Target, a polymerase nucleotidyl transferase domain-containing protein from Pseudomonadota: MARHHATFSTRSAKRAAEIFVDRLRDRYDVERAILFGSRARGDHRPDSDVDLAIVLRGERQDFIGTKLDMAGIAFDVMLETGLLVQAFPIWGDDLAHPERFANPTLIRAIASEGIGVA

Starting design, a 92-residue minibinder: MRRLSRRARRRLARFGSPLSKGFLDYLEDRIDRRLARRGIRPRDVPRTIIDRALARQFEDLADAAAESSRRGDDDDFARLFRRARARLARRR

Computed backbone of the complex, before any changes:
């Protein structure tokens, strides 16, 4: 019984993630999206953000500009689904190299607890 | 200009007063344009939804600044400042 309510919340987050990624693919070459954070752990509140790591193919680009593009799409998804996606772009094989990031602990958490969703 | 969360304001203020206001106005403008494309007036959206979106974008900027600094890409943030200022100047 207890495992099923966590699954329902993760399913809703997966739907929001799918819509987000589908629209993001209009402008970016998305390899995959990884749900992480409280929703992946199952300890989220109903209003928790949907934390996504977005693995992009190709060379690293303007990090700030990319996050702002993603924030715009996330706003649209929130209006449609009620869930706010918080996306974090990761290029190439950088996920395997936490030391390349300002917050290596976050990258390790994505790698260890993340759930592929698109 | 819409009311931002106290946390979001504190984080953005760390980037300097005139440029921080420019970023706030820039983010507000981005939200308003997306609403306008949908035919939605900002006042018709619950305040908590707008505030949450703006607060999230400010957290994203703070995180992005940290990432840019870690990678030695401080020029990315300067480019964003220039874009934000240029866009706001054209609207006036």

The site is largely helical. Binder helices 2 and 3 meet a hydrophobic patch around target Phe75, flanked by the target's acidic Asp49, Asp76 and Glu80. Helices 3 and 4 cover a second patch around target Phe63 and Ile64, with helix 3 reaching the target loop at Phe101 and Ala102.

All structures and binding changes are computed predictions, not measurements. Each variant is built on, and compared with, the incumbent, the best design so far.

## Variant 1: R30K and A53R

Binder Arg30 hydrogen-bonds to the backbone of target Leu68, and binder Ala53 rests against target Phe75. With both replaced, predicted binding is much weaker, and no reliable complex emerges. Arginine may be too large and polar beside Phe75, although either edit could be responsible.

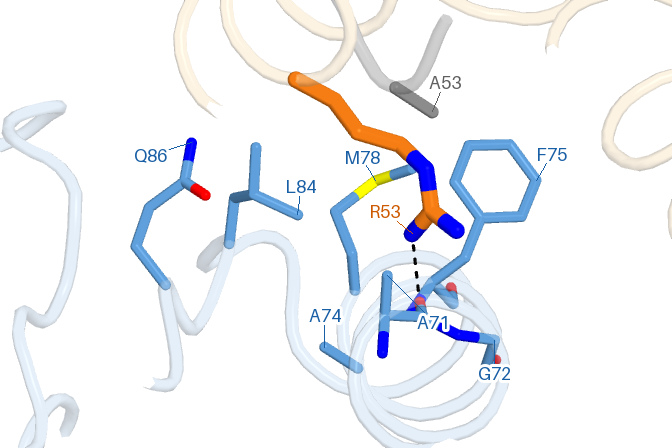
A53R near target Phe75, Met78 and Leu84, with the old side chain gray, the new one orange and target residues blue. The close-ups each come from a single predicted structure, whose polar contacts are dashed; the text follows the consensus of the predictions, so the two can differ.

## Variant 2: R70H

Arg70, in binder helix 3, touches target Ala102 and hydrogen-bonds to the Glu99 backbone. Histidine gives stronger predicted binding, and this variant becomes the incumbent. His70 keeps those interactions, adding contact with target Phe101 and a hydrogen bond to its backbone. The compact ring probably fits this loop better.

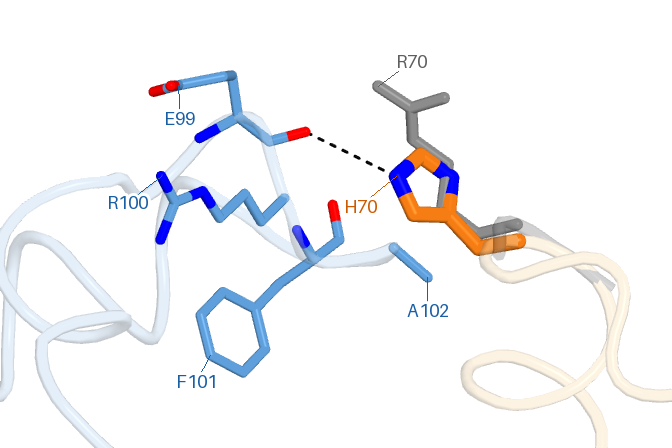
R70H beside target Glu99, Phe101 and Ala102.

## Variant 3: I49G and D60E

In helix 3, binder Ile49 lies against target Met78, while binder Asp60 pairs with target Lys67 and hydrogen-bonds to Gln86. Predicted binding is far weaker, and the binder's placement is uncertain. Glycine removes a hydrophobic side chain and may loosen the helix, but its effect cannot be separated from that of D60E.

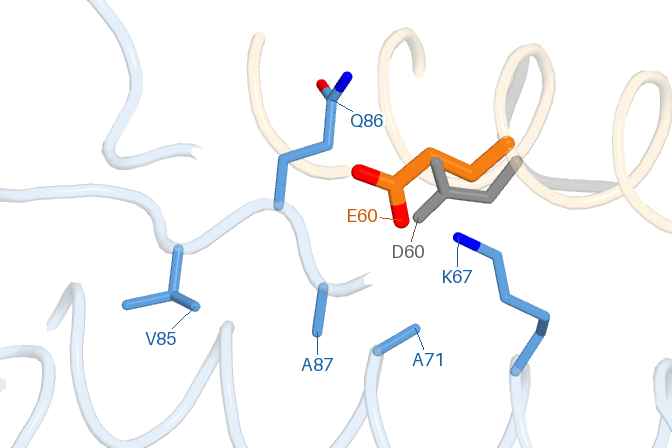
D60E near target Lys67 and Gln86.

## Variant 4: R34T and S68R

Binder Arg34, in helix 2, forms a salt bridge with target Asp76 and a hydrogen bond to the Gly72 backbone. Binder Ser68 grazes target Phe63 and Ile64. The edits leave predicted binding much weaker, without a dependable pose. Threonine may be too short to reach, or arginine may crowd the hydrophobic patch.

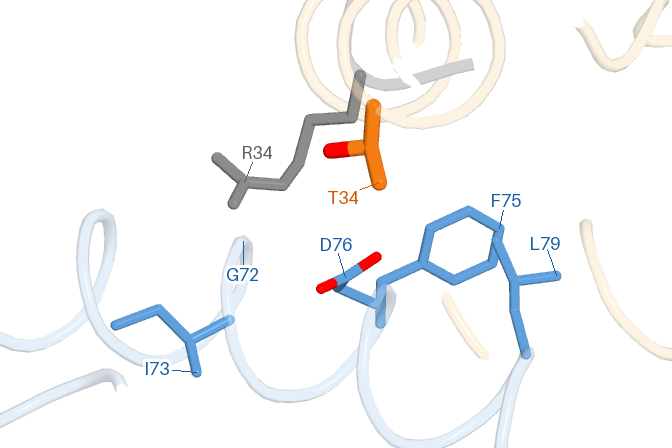
R34T beside target Gly72, Phe75 and Asp76.

## Variant 5: L35Y

Leu35, in binder helix 2, sits against target Phe75. This edit alone makes predicted binding much weaker. No trustworthy arrangement remains to inspect, but a bulky aromatic ring plausibly fits poorly in the space leucine fills.

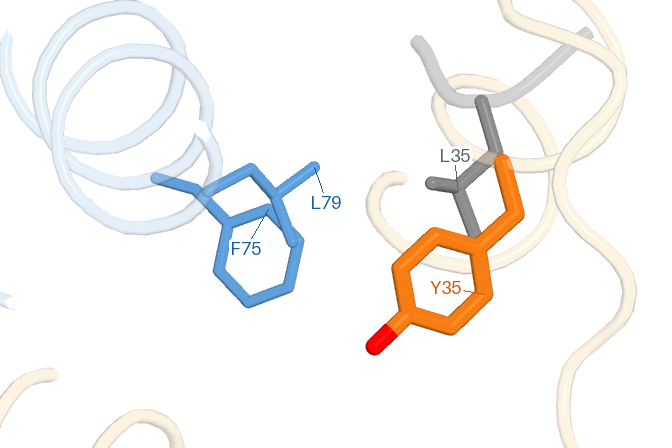
L35Y near target Phe75 and Leu79.

## Variant 6: L27I and E67M

Binder Leu27 only brushes target Leu68. Binder Glu67 nestles among target Phe63, Phe88 and Phe101 and hydrogen-bonds to the Ala102 backbone. Predicted binding is far weaker, with no well-defined complex. Methionine suits aromatic neighbours but cannot reproduce the carboxylate's hydrogen bonding, a possible cause alongside L27I.

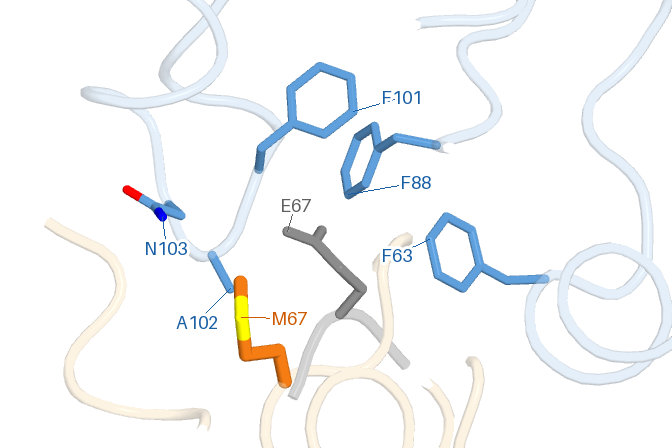
E67M, laid onto the earlier design's pose, among target Phe63, Phe88, Phe101 and Ala102.

## Variant 7: D63E and A64E

In helix 3, binder Asp63 has no consistent partner on the target, whereas binder Ala64 lies against target Phe63 and Ile64. The result is much weaker predicted binding and an unresolved pose. Burying a charge at position 64 is the likelier problem, though the edits are not separated.

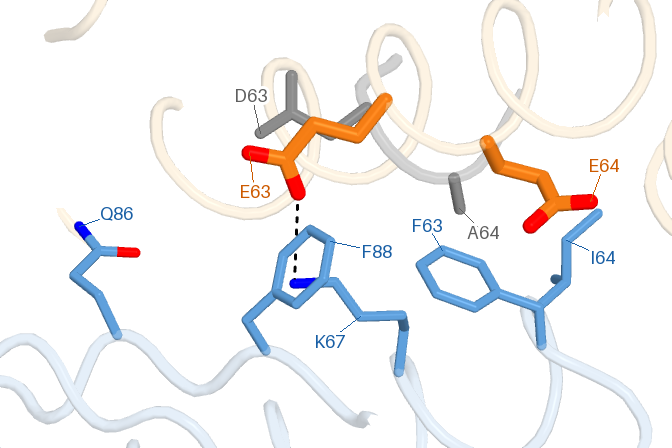
A64E and D63E near target Phe63, Ile64 and Lys67.

## Variant 8: R7I and R38M

Binder Arg7, in helix 1, makes no lasting target contact. Binder Arg38 forms salt bridges with target Asp76 and Glu80, despite lying near target Arg23. Predicted binding becomes much weaker. Met38 still touches Asp76 but loses the salt bridges, and Ile7 stays out of the interface. Lost charge pairing is the probable cause, although R7I could act indirectly.

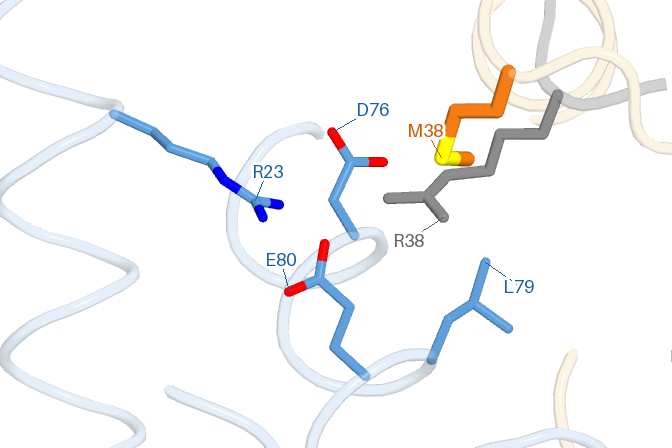
R38M near target Arg23, Asp76 and Glu80.

## Variant 9: L35F and I50Q

Binder Leu35 and Ile50 meet target Phe75 from helices 2 and 3. Replacing them gives far weaker predicted binding, and the binder cannot be placed reliably. As with L35Y, a ring may crowd position 35, while glutamine may make the patch too polar.

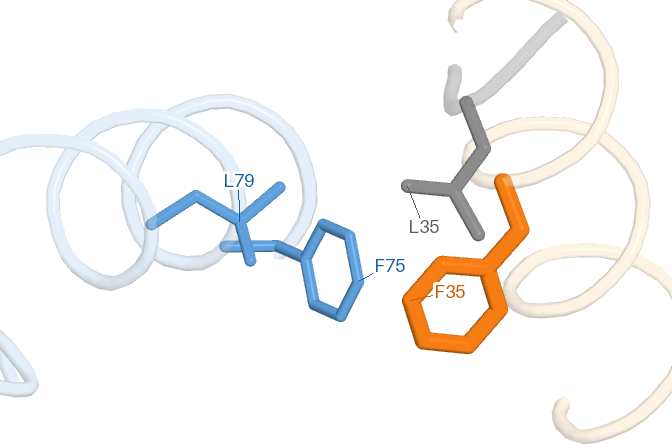
L35F beside target Phe75 and Leu79.

## Variant 10: R34Q and A65V

Binder Arg34 engages target Gly72 and Asp76, while Ala65, in binder helix 3, has no regular target contact. Predicted binding is much stronger, and both edits enter the incumbent.

Gln34 keeps the backbone hydrogen bond to target Gly72, trades the Asp76 salt bridge for a hydrogen bond and gains contact with Phe75. Binder Val65 lightly touches target Ile64, against which binder Ser68 now settles, while the bond from binder His70 to target Glu99 disappears. A closer fit at either patch could explain the gain.

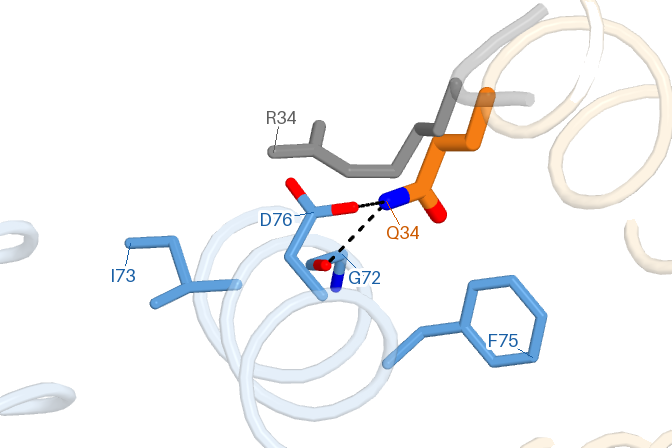
R34Q beside target Gly72, Phe75 and Asp76.

## Variant 11: L27F and E67D

Binder Leu27 skims target Leu68, and binder Glu67 reaches into the target's phenylalanine cluster. With these edits, predicted binding is much weaker. Phe27 makes fuller contact with Leu68. Asp67 retains target Phe63 and the Ala102 hydrogen bond but loses Phe88 and Phe101. Together with variant 6, this suggests that position 67 needs both length and a carboxylate, though both variants also alter Leu27.

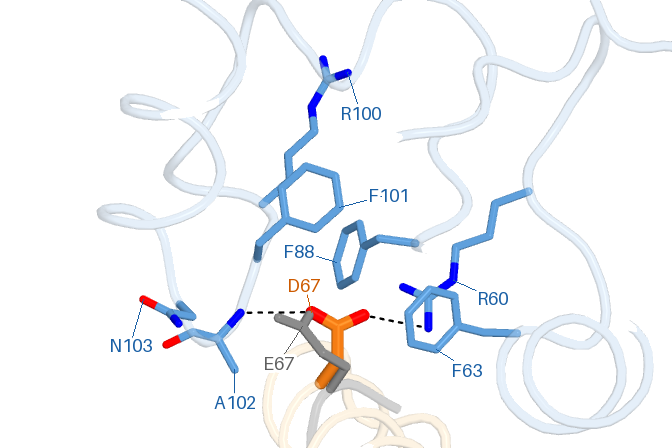
E67D among target Phe63, Phe88, Phe101 and Ala102.

## Variant 12: R38I and D76Q

Binder Arg38 pairs with target Asp76 and Glu80. The binder's own Asp76, in helix 4, touches target Asp62 and Ile64 and hydrogen-bonds to the Phe63 backbone. Much weaker predicted binding follows, with no credible pose. Losing the Arg38 salt bridges would fit variant 8, but D76Q may contribute.

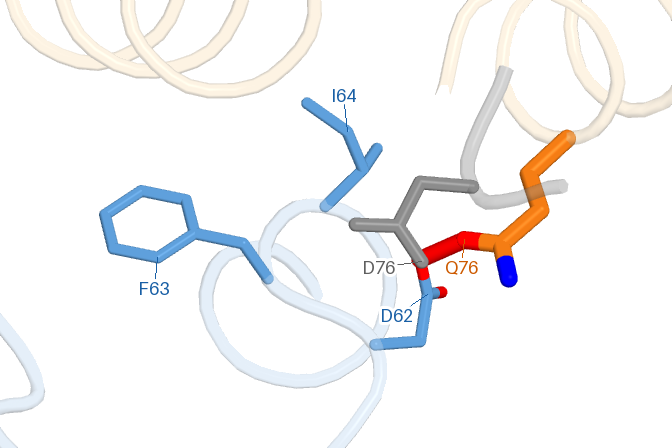
D76Q near target Asp62, Phe63 and Ile64.

## Variant 13: Q34E and R38H

Binder Gln34 and Arg38 both engage target Asp76, through a hydrogen bond and a salt bridge respectively. Predicted binding is far weaker, and the complex is poorly defined. Adding a negative charge while removing a positive one probably makes helix 2 a poor match for this acidic surface.

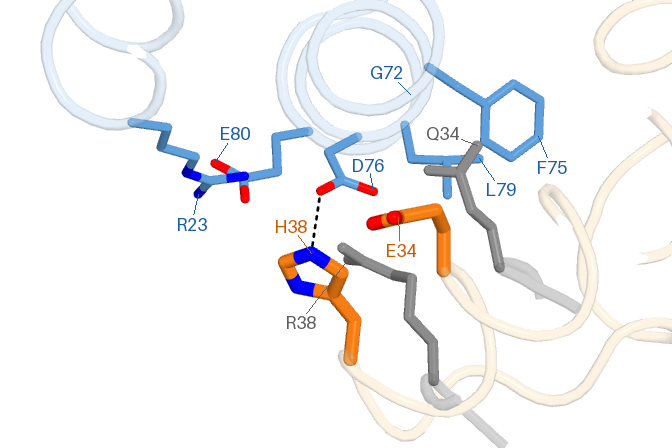
Q34E and R38H near target Gly72, Asp76 and Glu80.

## Variant 14: A64Y and R79K

Binder Ala64 fits against target Phe63, Ile64 and Lys67, and Arg79, in binder helix 4, forms a salt bridge with target Asp62. The pair of edits makes predicted binding much weaker. Tyr64 contacts target Arg60, Phe63 and Ile64, while Lys79 disengages. The binder shifts, losing its Ile50 contact with target Phe75 and its Arg52 hydrogen bond to target Asp47. Tyrosine may act as a wedge, and the lost salt bridge could add to the cost.

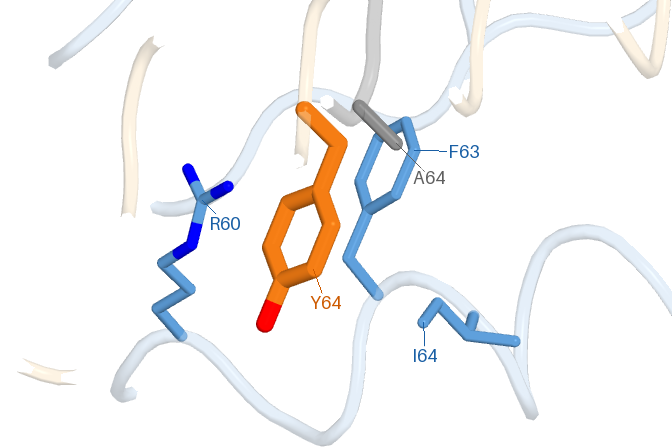
A64Y near target Arg60, Phe63 and Ile64, with the old binder laid onto the new pose.

## Variant 15: D60G and D76E

Binder Asp60 contacts target Lys67 and Gln86, while binder Asp76 lies along target Asp62, Phe63 and Ile64. Predicted binding is stronger, and both edits are carried forward. Glu76 preserves the hydrogen bond to the target Phe63 backbone and gains a salt bridge with target Arg60. Gly60 retains only a faint contact with Lys67. Glutamate's extra reach may outweigh the contacts given up, but neither edit is tested alone.

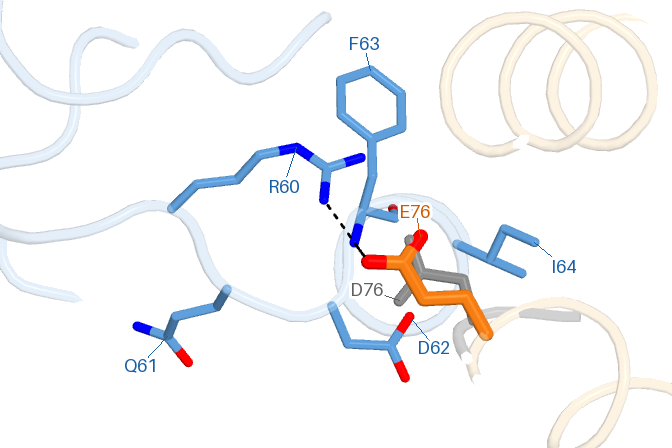
D76E beside target Arg60, Asp62, Phe63 and Ile64.

## Variant 16: D73R and L80V

Asp73, in a binder loop, forms a salt bridge with target Arg60, and Leu80, in binder helix 4, touches target Ile64. The variant shows stronger predicted binding and becomes the incumbent. Val80 keeps the Ile64 contact, while Arg73 replaces the salt bridge with a like charge near Arg60. These contacts do not explain the gain.

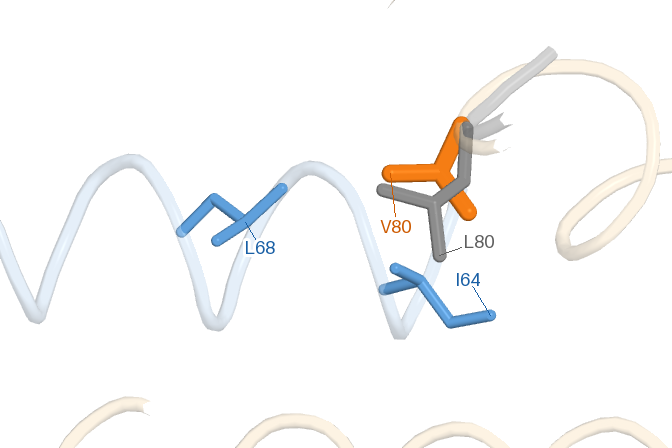
L80V near target Ile64 and Leu68.

## The final design and the target's preferences

The best design overall is variant 16: MRRLSRRARRRLARFGSPLSKGFLDYLEDRIDRQLARRGIRPRDVPRTIIDRALARQFEGLADAVAESSHRGRDDEFARVFRRARARLARRR

It carries R34Q, D60G, A65V, R70H, D73R, D76E and L80V. Its interface is modelled with confidence, and predicted binding is much stronger than at the start.

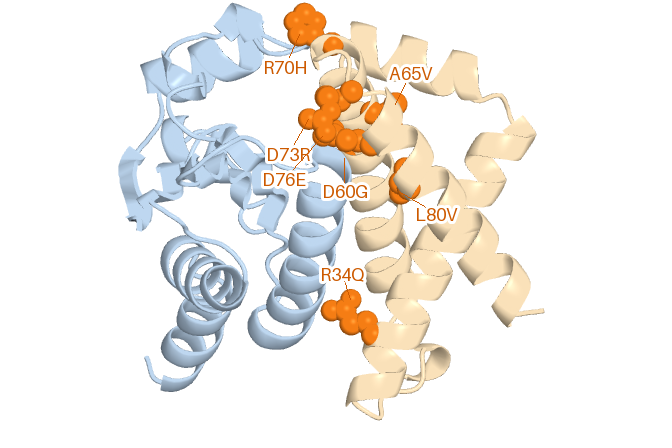
The final complex, with the target pale blue, the binder pale orange and side chains that differ from the start as orange spheres.

Around target Phe75 and Met78, the predictions favor aliphatic binder residues: Ile31, Leu35, Ile49, Ile50 and a small Ala53. On the acidic flanks, they favor binder Gln34 and Arg38 facing target Asp76, with the unedited Arg52 and Arg56 pairing with target Asp49.

Around target Phe63 and Ile64, the favored binder has a small Ala64, valines at 65 and 80, and a Glu76 long enough to reach target Arg60. Binder Glu67 and His70 combine contact with aromatic residues and backbone hydrogen bonds around the target's Phe101 loop.

The predictions argue against aromatic rings at binder position 35, bulky or charged residues at 53 and 64, stripping hydrophobic side chains from 49 and 50, and replacing Arg38 or Glu67. Only R70H and L35Y are tested singly, so the other preferences are inferred from paired edits and modelled contacts.